The target is a DUF960 family protein from Turicibacter sanguinis.

Target sequence: MKRYLTSGVNEKVPIQIQLFCWNEYDKCNQNQESDYLHIFRIEAIQEVVGYKLNIIHEQEQPLYSCSHQINWNSLIDVDKIYIIKQDDYEIMLLAEEY

Starting antibody Fv: VH: EVQLVESGGGLVQPGGSLRLSCAASGFTNYAGVMHWVRQAPGKGLEWVASINSLVGRTSYADSVKGRFTISADTSKNTAYLQMNSLRAEDTAVYYCARRARPSSSSDYFRLYWGQGTLVTVSS VL: DIQMTQSPSSLSASVGDRVTITCRASQSIFGDVAWYQQKPGKAPKLLIYSASNLDSGVPSRFSGSRSGTDFTLTISSLQPEDFATYYCQQFRLSRMTLTFGQGTKVEIK

Predicted structure:
Amino acid sequence: MKRYLTSGVNEKVPIQIQLFCWNEYDKCNQNQESDYLHIFRIEAIQEVVGYKLNIIHEQEQPLYSCSHQINWNSLIDVDKIYIIKQDDYEIMLLAEEY
Amino acid sequence: EVQLVESGGGLVQPGGSLRLSCAASGFTNYAGVMHWVRQAPGKGLEWVASINSLVGRTSYADSVKGRFTISADTSKNTAYLQMNSLRAEDTAVYYCARRARPSSSSDYFRLYWGQGTLVTVSS
Amino acid sequence: DIQMTQSPSSLSASVGDRVTITCRASQSIFGDVAWYQQKPGKAPKLLIYSASNLDSGVPSRFSGSRSGTDFTLTISSLQPEDFATYYCQQFRLSRMTLTFGQGTKVEIK
Repeated sequence: MKRYLTSGVNEKVPIQIQLFCWNEYDKCNQNQESDYLHIFRIEAIQEVVGYKLNIIHEQEQPLYSCSHQINWNSLIDVDKIYIIKQDDYEIMLLAEEY
Repeated sequence: EVQLVESGGGLVQPGGSLRLSCAASGFTNYAGVMHWVRQAPGKGLEWVASINSLVGRTSYADSVKGRFTISADTSKNTAYLQMNSLRAEDTAVYYCARRARPSSSSDYFRLYWGQGTLVTVSS
Repeated sequence: DIQMTQSPSSLSASVGDRVTITCRASQSIFGDVAWYQQKPGKAPKLLIYSASNLDSGVPSRFSGSRSGTDFTLTISSLQPEDFATYYCQQFRLSRMTLTFGQGTKVEIK
């Protein structure tokens, strides 16, 4: 299965976040019935020192939602990413590109 | 400026066929989700069909499955609704609606609507 | 599929009244409900998207909120131009189905 990403993802989504989202997508596919469209919401949580990102992995059918926090120390200019599963490839894209 | 213009409505007998078009302007190479929504006289809004050209998927309301076919020609920014085996209860104004490309992720569910085209199925 | 149950089906109100319209979703996902206003012979006009965000140019007397699976459209002080039919609408991305509430006709008392 070939994996692609859009130029928007390449420009705006740090590689650590990309890899995190692919890993969560892979776990979902291994452990349960998986939709063709996966949603990752990214929220910044301000801390006393620095901040964390809350990444919420969701799919609509079957209904699934799971939140994860990771330590983060820079601004991120993206709040929603999709992973779309096709017959012969998978693609990560910004929600605004869909 | 984004505009959606429906065409192809008219008077048709029961059992007949009609093809609606929804031409979009002000979009460039956008293969987004397009919808057909209908409204019978004096009634509420009823979803009919959707196409997502990006992922090659279609979806239909149960009331039209097997009779209607949605399609799109992304090179022309046009969606179509082929309506076969028409019935009196298909009489409605048919709207097309298309998701706007958002300026931010918060605009994902905003739709532009056309003016509608009237389909009358009567003997 | 998600069903949207909208209430009331109609209401009568006076200019200046506070009007509340409710939609209930049959199951919970996100606050991705939109609210539309429709006047006779016109296409629906977007008022609220993502449960609570005003569309551009919509008066601030309109507001939307969510509590669990309940979604509310509020008009804080009804104006003459607000007499119309209102619809809630939900869209599922993966199934690509739109679901509309039955509509609420707001009439002048």

All structures and binding outcomes described here are computational predictions, and none comes from an assay.

The first round tests H:V55N against the starting design, which serves as the reference until a variant surpasses it. (H: and L: mark the binder's heavy and light chains, target residues have no prefix, and each chain is numbered sequentially.) The valine, in CDR-H2, rests against I84 and Q86. The modelled interface deteriorates sharply. No reliable binding mode emerges, perhaps because a polar amide is a poor partner for the hydrocarbon side chain of I84.

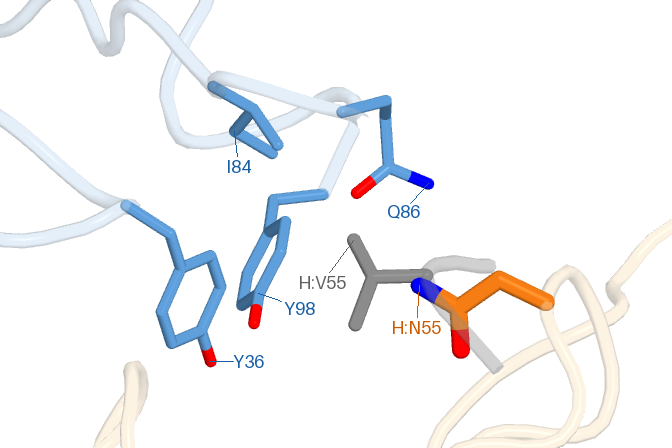
H:V55N is overlaid on the reference pose near Y36, I84, Q86 and Y98, with the old side chain in gray, the new one in orange and target residues in blue. These views use one predicted model apiece and draw its polar contacts as dashes; some don't hold up in repeat predictions, and the text doesn't count them.

Round two makes the swap H:A31S in CDR-H1, where the alanine has no stable contact with the target. The change is predicted to be neutral and is not kept. The serine only grazes Y98, so its hydroxyl seems to add little.

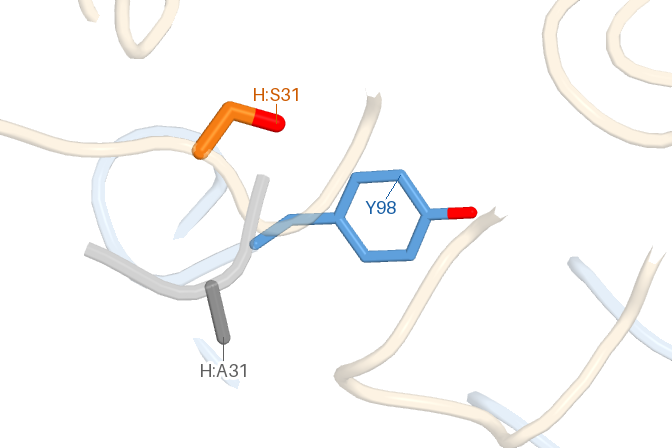
H:A31S is shown beside Y98, with the old binder overlaid on the new pose.

Round three combines H:L54G/L:F30L/L:R92H. In the reference, H:L54 lies against Y98, L:F30 in CDR-L1 meets E58, and L:R92 in CDR-L3 hydrogen-bonds to Q61 and the backbone of E60. The combination is predicted to be strongly deleterious. The variant cannot be placed with confidence; lost packing or lost hydrogen bonds could be responsible, but no single swap can be blamed.

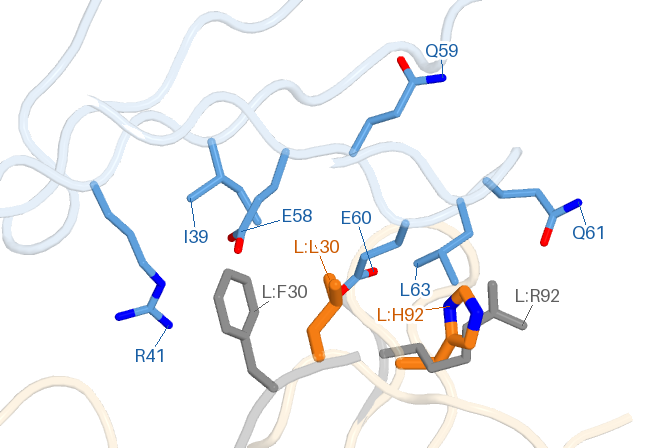
L:F30L/L:R92H is overlaid on the reference pose near I39, E58, E60 and Q61.

In round four, H:R57V/H:S105Y/L:R95H replaces arginines that lean on Y36 and Q61, respectively, and a CDR-H3 serine that hydrogen-bonds to D79. The modelled interface deteriorates severely, leaving no dependable pose. Removing positive charge near an acidic surface may contribute, as may the bulk of tyrosine, though these effects are not separated.

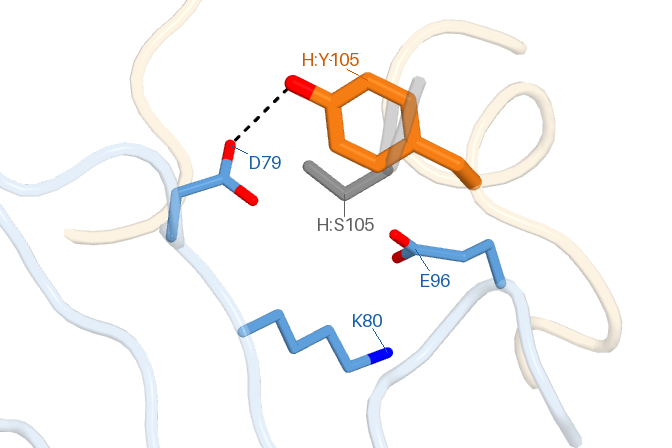
H:S105Y is shown with D79, K80 and E96.

Round five tests L:S94L. This CDR-L3 serine hydrogen-bonds to D35 and E60 and sits against Y36, while its backbone bonds to Y36 and E60. A strongly deleterious effect is predicted, and the variant finds no convincing placement. Leucine is probably too large for this closely fitted polar site.

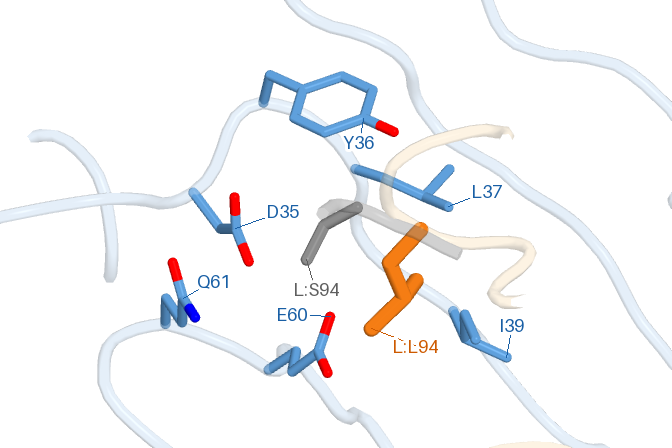
L:S94L is shown among D35, Y36, L37 and E60.

Round six introduces H:R101K/L:F30Q/L:R95Y. H:R101 in CDR-H3 has no steady partner, whereas L:F30 contacts E58 and L:R95 contacts Q61. The modelled interface deteriorates greatly. Without a trustworthy pose, the contacts cannot show which swap matters.

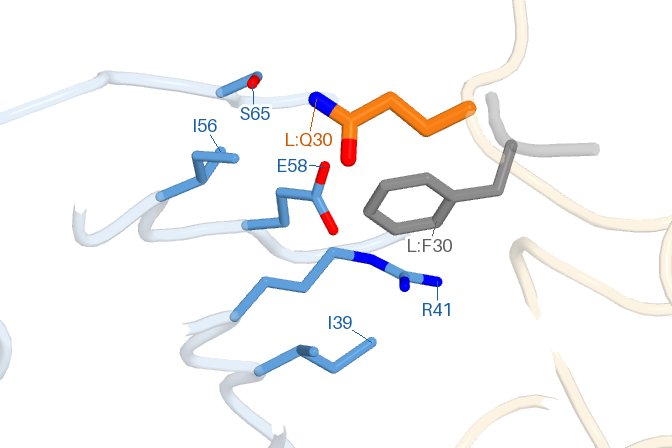
L:F30Q is overlaid on the reference pose near I39, R41 and E58.

Round seven changes only the phenylalanine beside E58, through L:F30Y. This swap is predicted to be highly deleterious, and the binding mode is again unresolved. Since tyrosine adds just a hydroxyl, the site may lack room for a longer side chain or a partner for its polar tip.

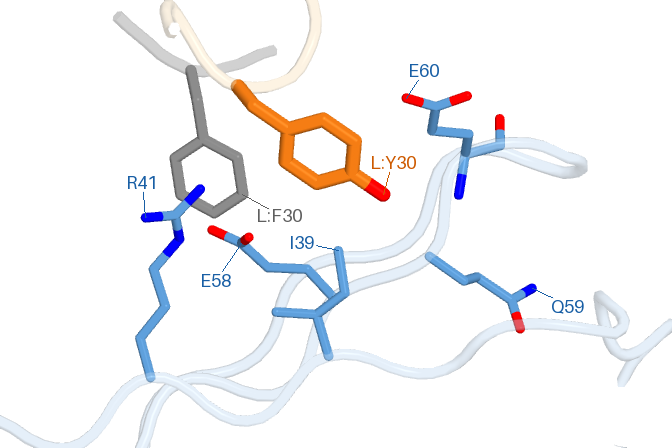
L:F30Y is shown with I39, R41, E58, Q59 and E60.

Round eight applies H:R57K/L:R92L/L:S94A, altering the arginine on Y36, the arginine bonded to E60 and Q61, and the serine bonded to D35, Y36 and E60. The modelled interface is essentially unchanged in quality, and the starting design remains the reference. H:K57 still meets Y36, L:L92 lies against E60, and L:A94 keeps both the Y36 packing and the backbone bond to E60. The lost side-chain hydrogen bonds thus appear dispensable in this combination, which suggests that small size matters more than the hydroxyl at L:94.

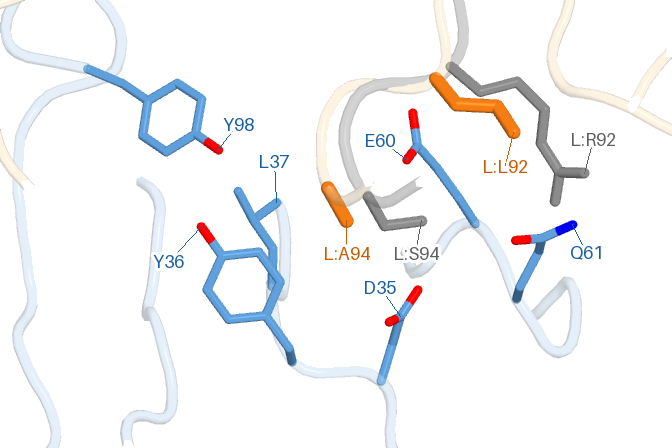
L:R92L/L:S94A is shown with D35, Y36, E60 and Q61.

Round nine brings together H:A31N/H:N52V/H:Y108H. The alanine has no lasting contact, H:N52 in CDR-H2 hydrogen-bonds to Y98, and H:Y108 in CDR-H3 rests on K80. The modelled interface improves, and this variant becomes the reference. H:V52 now packs against Y98, while H:N31 brushes E97 and Y98, and H:H108 lightly touches K80 and Y82. Elsewhere, H:V33 gains contact with Y98, H:L54 moves from Y98 to L93, and L:F30 reaches I39. The bonds from L:R92 to the E60 backbone and from the L:S94 backbone to Y36 are lost. A more hydrophobic setting for the Y98 ring may explain the gain, but the credit belongs to the swaps jointly.

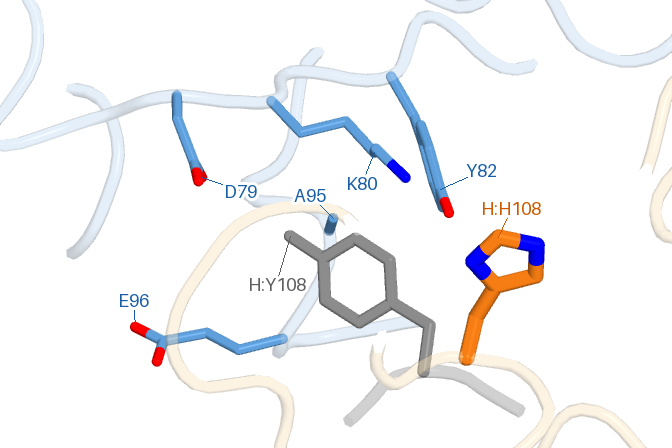
H:Y108H is shown with D79, K80, Y82, A95 and E96.

Round ten tries H:G32N at a CDR-H1 glycine that just reaches Y98. The swap is predicted to be deleterious. Asparagine makes similarly faint contact, and L:R92 regains its bond to the E60 backbone, so the contacts do not explain the decline. The loop may need the conformational freedom of glycine.

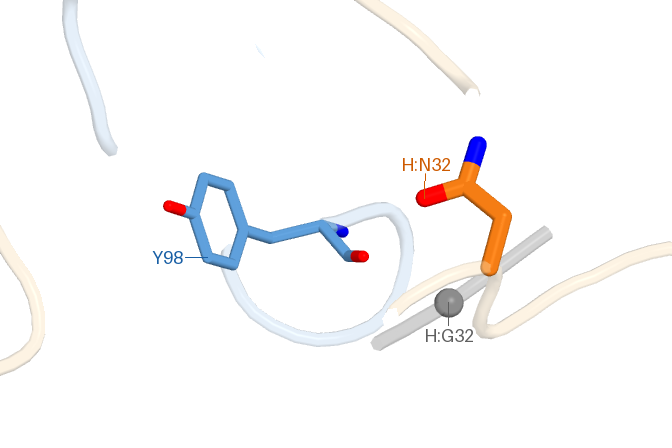
H:G32N is shown beside Y98.

In round eleven, L:F91Y modifies a CDR-L3 residue with no persistent target contact. The modelled interface deteriorates markedly. Tyrosine does not engage the target either, but L:F30 loses I39, which hints at an indirect effect on how the light-chain loops sit.

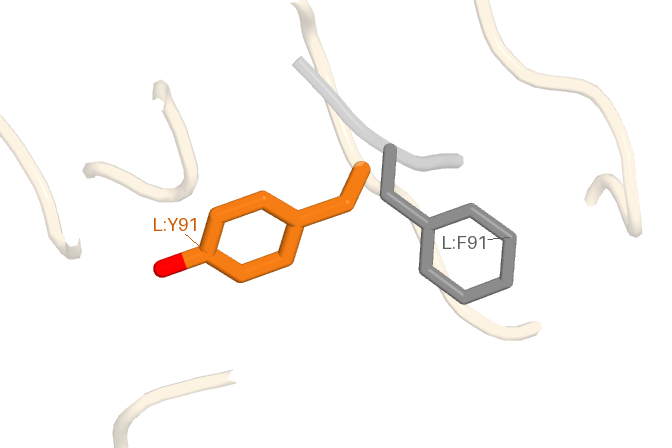
L:F91Y is shown with no target residue close enough to be drawn.

Round twelve tests H:N31R, replacing the asparagine that skims E97 and Y98. The predicted effect is neutral, so asparagine stays. Arginine finds no stable partner despite the nearby carboxylate of E97, consistent with a peripheral, tolerant position.

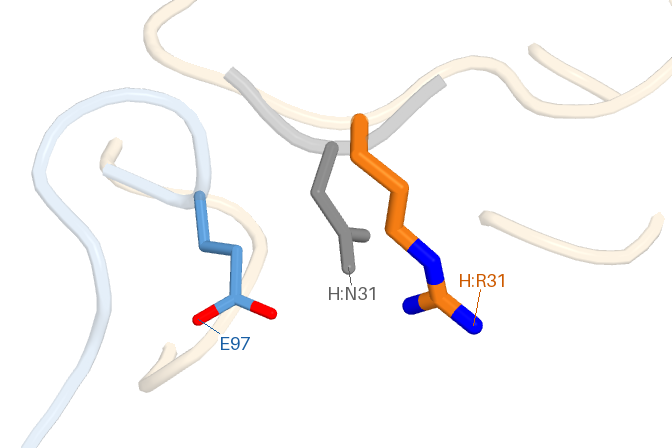
H:N31R is shown beside E97.

Round thirteen makes L:F30L alone, at a point when the phenylalanine contacts I39, E58, E60 and L63. The swap is predicted to be beneficial and is carried forward. Leucine gives up I39, retains E58, E60 and L63, and adds Q59. H:L54 also reaches E97, the H:V55 backbone bonds to Q86, and H:R57 bonds to Y36, while packing of H:V33 on Y98 and of L:S94 on E60 is lost. A smaller nonpolar side chain may let both chains settle more favorably. The decline in round three therefore probably reflects the accompanying swaps or the earlier background.

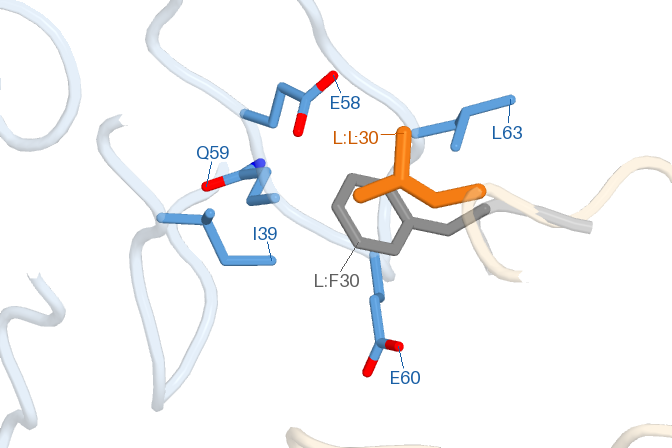
L:F30L is shown with I39, E58, Q59, E60 and L63.

Round fourteen examines H:R101L, where the arginine still lacks a consistent contact. The modelled interface neither improves nor deteriorates, and arginine is retained. Leucine is equally unengaged, suggesting that this position contributes little in the current reference.

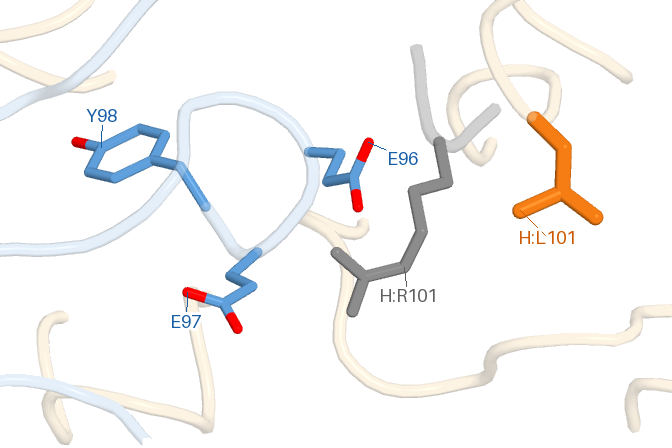
H:R101L is shown with E96, E97 and Y98.

Round fifteen reverses a charge in CDR-H3 with H:D107K, at an aspartate in marginal contact with K80. The modelled interface improves, and the swap is kept. Lysine lies against D79, H:R101 forms a salt bridge with D79, H:R99 hydrogen-bonds to Y82, and H:N31 settles on E97. Replacing a negative charge with a positive one plausibly helps the loop approach this acidic patch and brings the previously idle arginine into use.

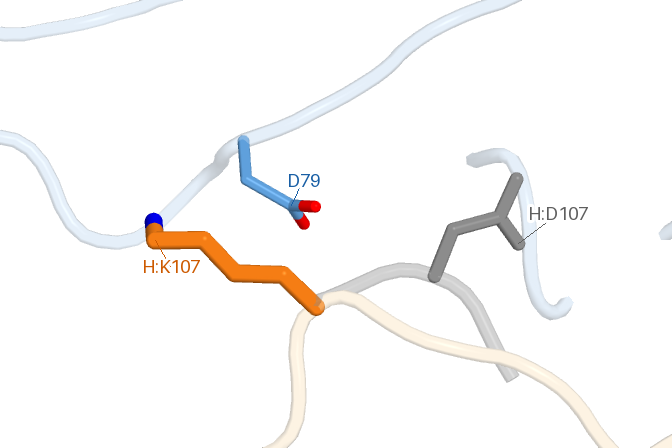
H:D107K is shown beside D79, with the old binder overlaid on the new pose.

The best design overall carries H:A31N/H:N52V/H:D107K/H:Y108H/L:F30L. Its interface is modelled with confidence and is predicted to be far better than that of the starting design.

Final design: VH: EVQLVESGGGLVQPGGSLRLSCAASGFTNYNGVMHWVRQAPGKGLEWVASIVSLVGRTSYADSVKGRFTISADTSKNTAYLQMNSLRAEDTAVYYCARRARPSSSSKHFRLYWGQGTLVTVSS VL: DIQMTQSPSSLSASVGDRVTITCRASQSILGDVAWYQQKPGKAPKLLIYSASNLDSGVPSRFSGSRSGTDFTLTISSLQPEDFATYYCQQFRLSRMTLTFGQGTKVEIK

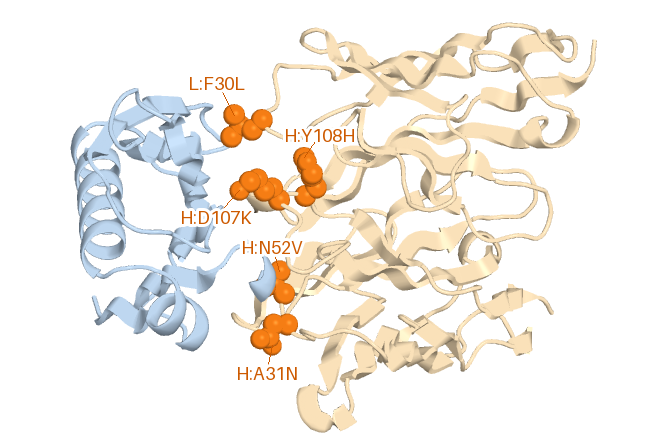
The whole final complex is shown with the target in pale blue, the binder in pale orange and side chains that differ from the start as orange spheres.

Against this target, the predictions favor nonpolar packing around Y98, supported by basic residues facing the acidic patches. In the final model, H:V33 and H:V52 meet Y98, L:L93 lies among L37, I39, Y82 and Y98, and H:L54 rests on the target's L93. Valine is preferred to asparagine at H:55, and leucine to either aromatic residue tried at L:30. CDR-H3 fares best with added positive charge: H:K107 contacts D79, H:R101 pairs with D79 and E96, and H:R99 bonds to Y82 and the backbone of A95 and Y98, with H:F109 covering A95 and E96. In CDR-L3, L:R92 bonds to E60 and Q61, L:R95 pairs with D35, and a small residue at L:94 preserves the backbone bond to E60. The predictions disfavor a bulky residue at L:94, tyrosine at L:30 or L:91, and asparagine at H:32 or H:55, whereas H:31 accepts varied side chains.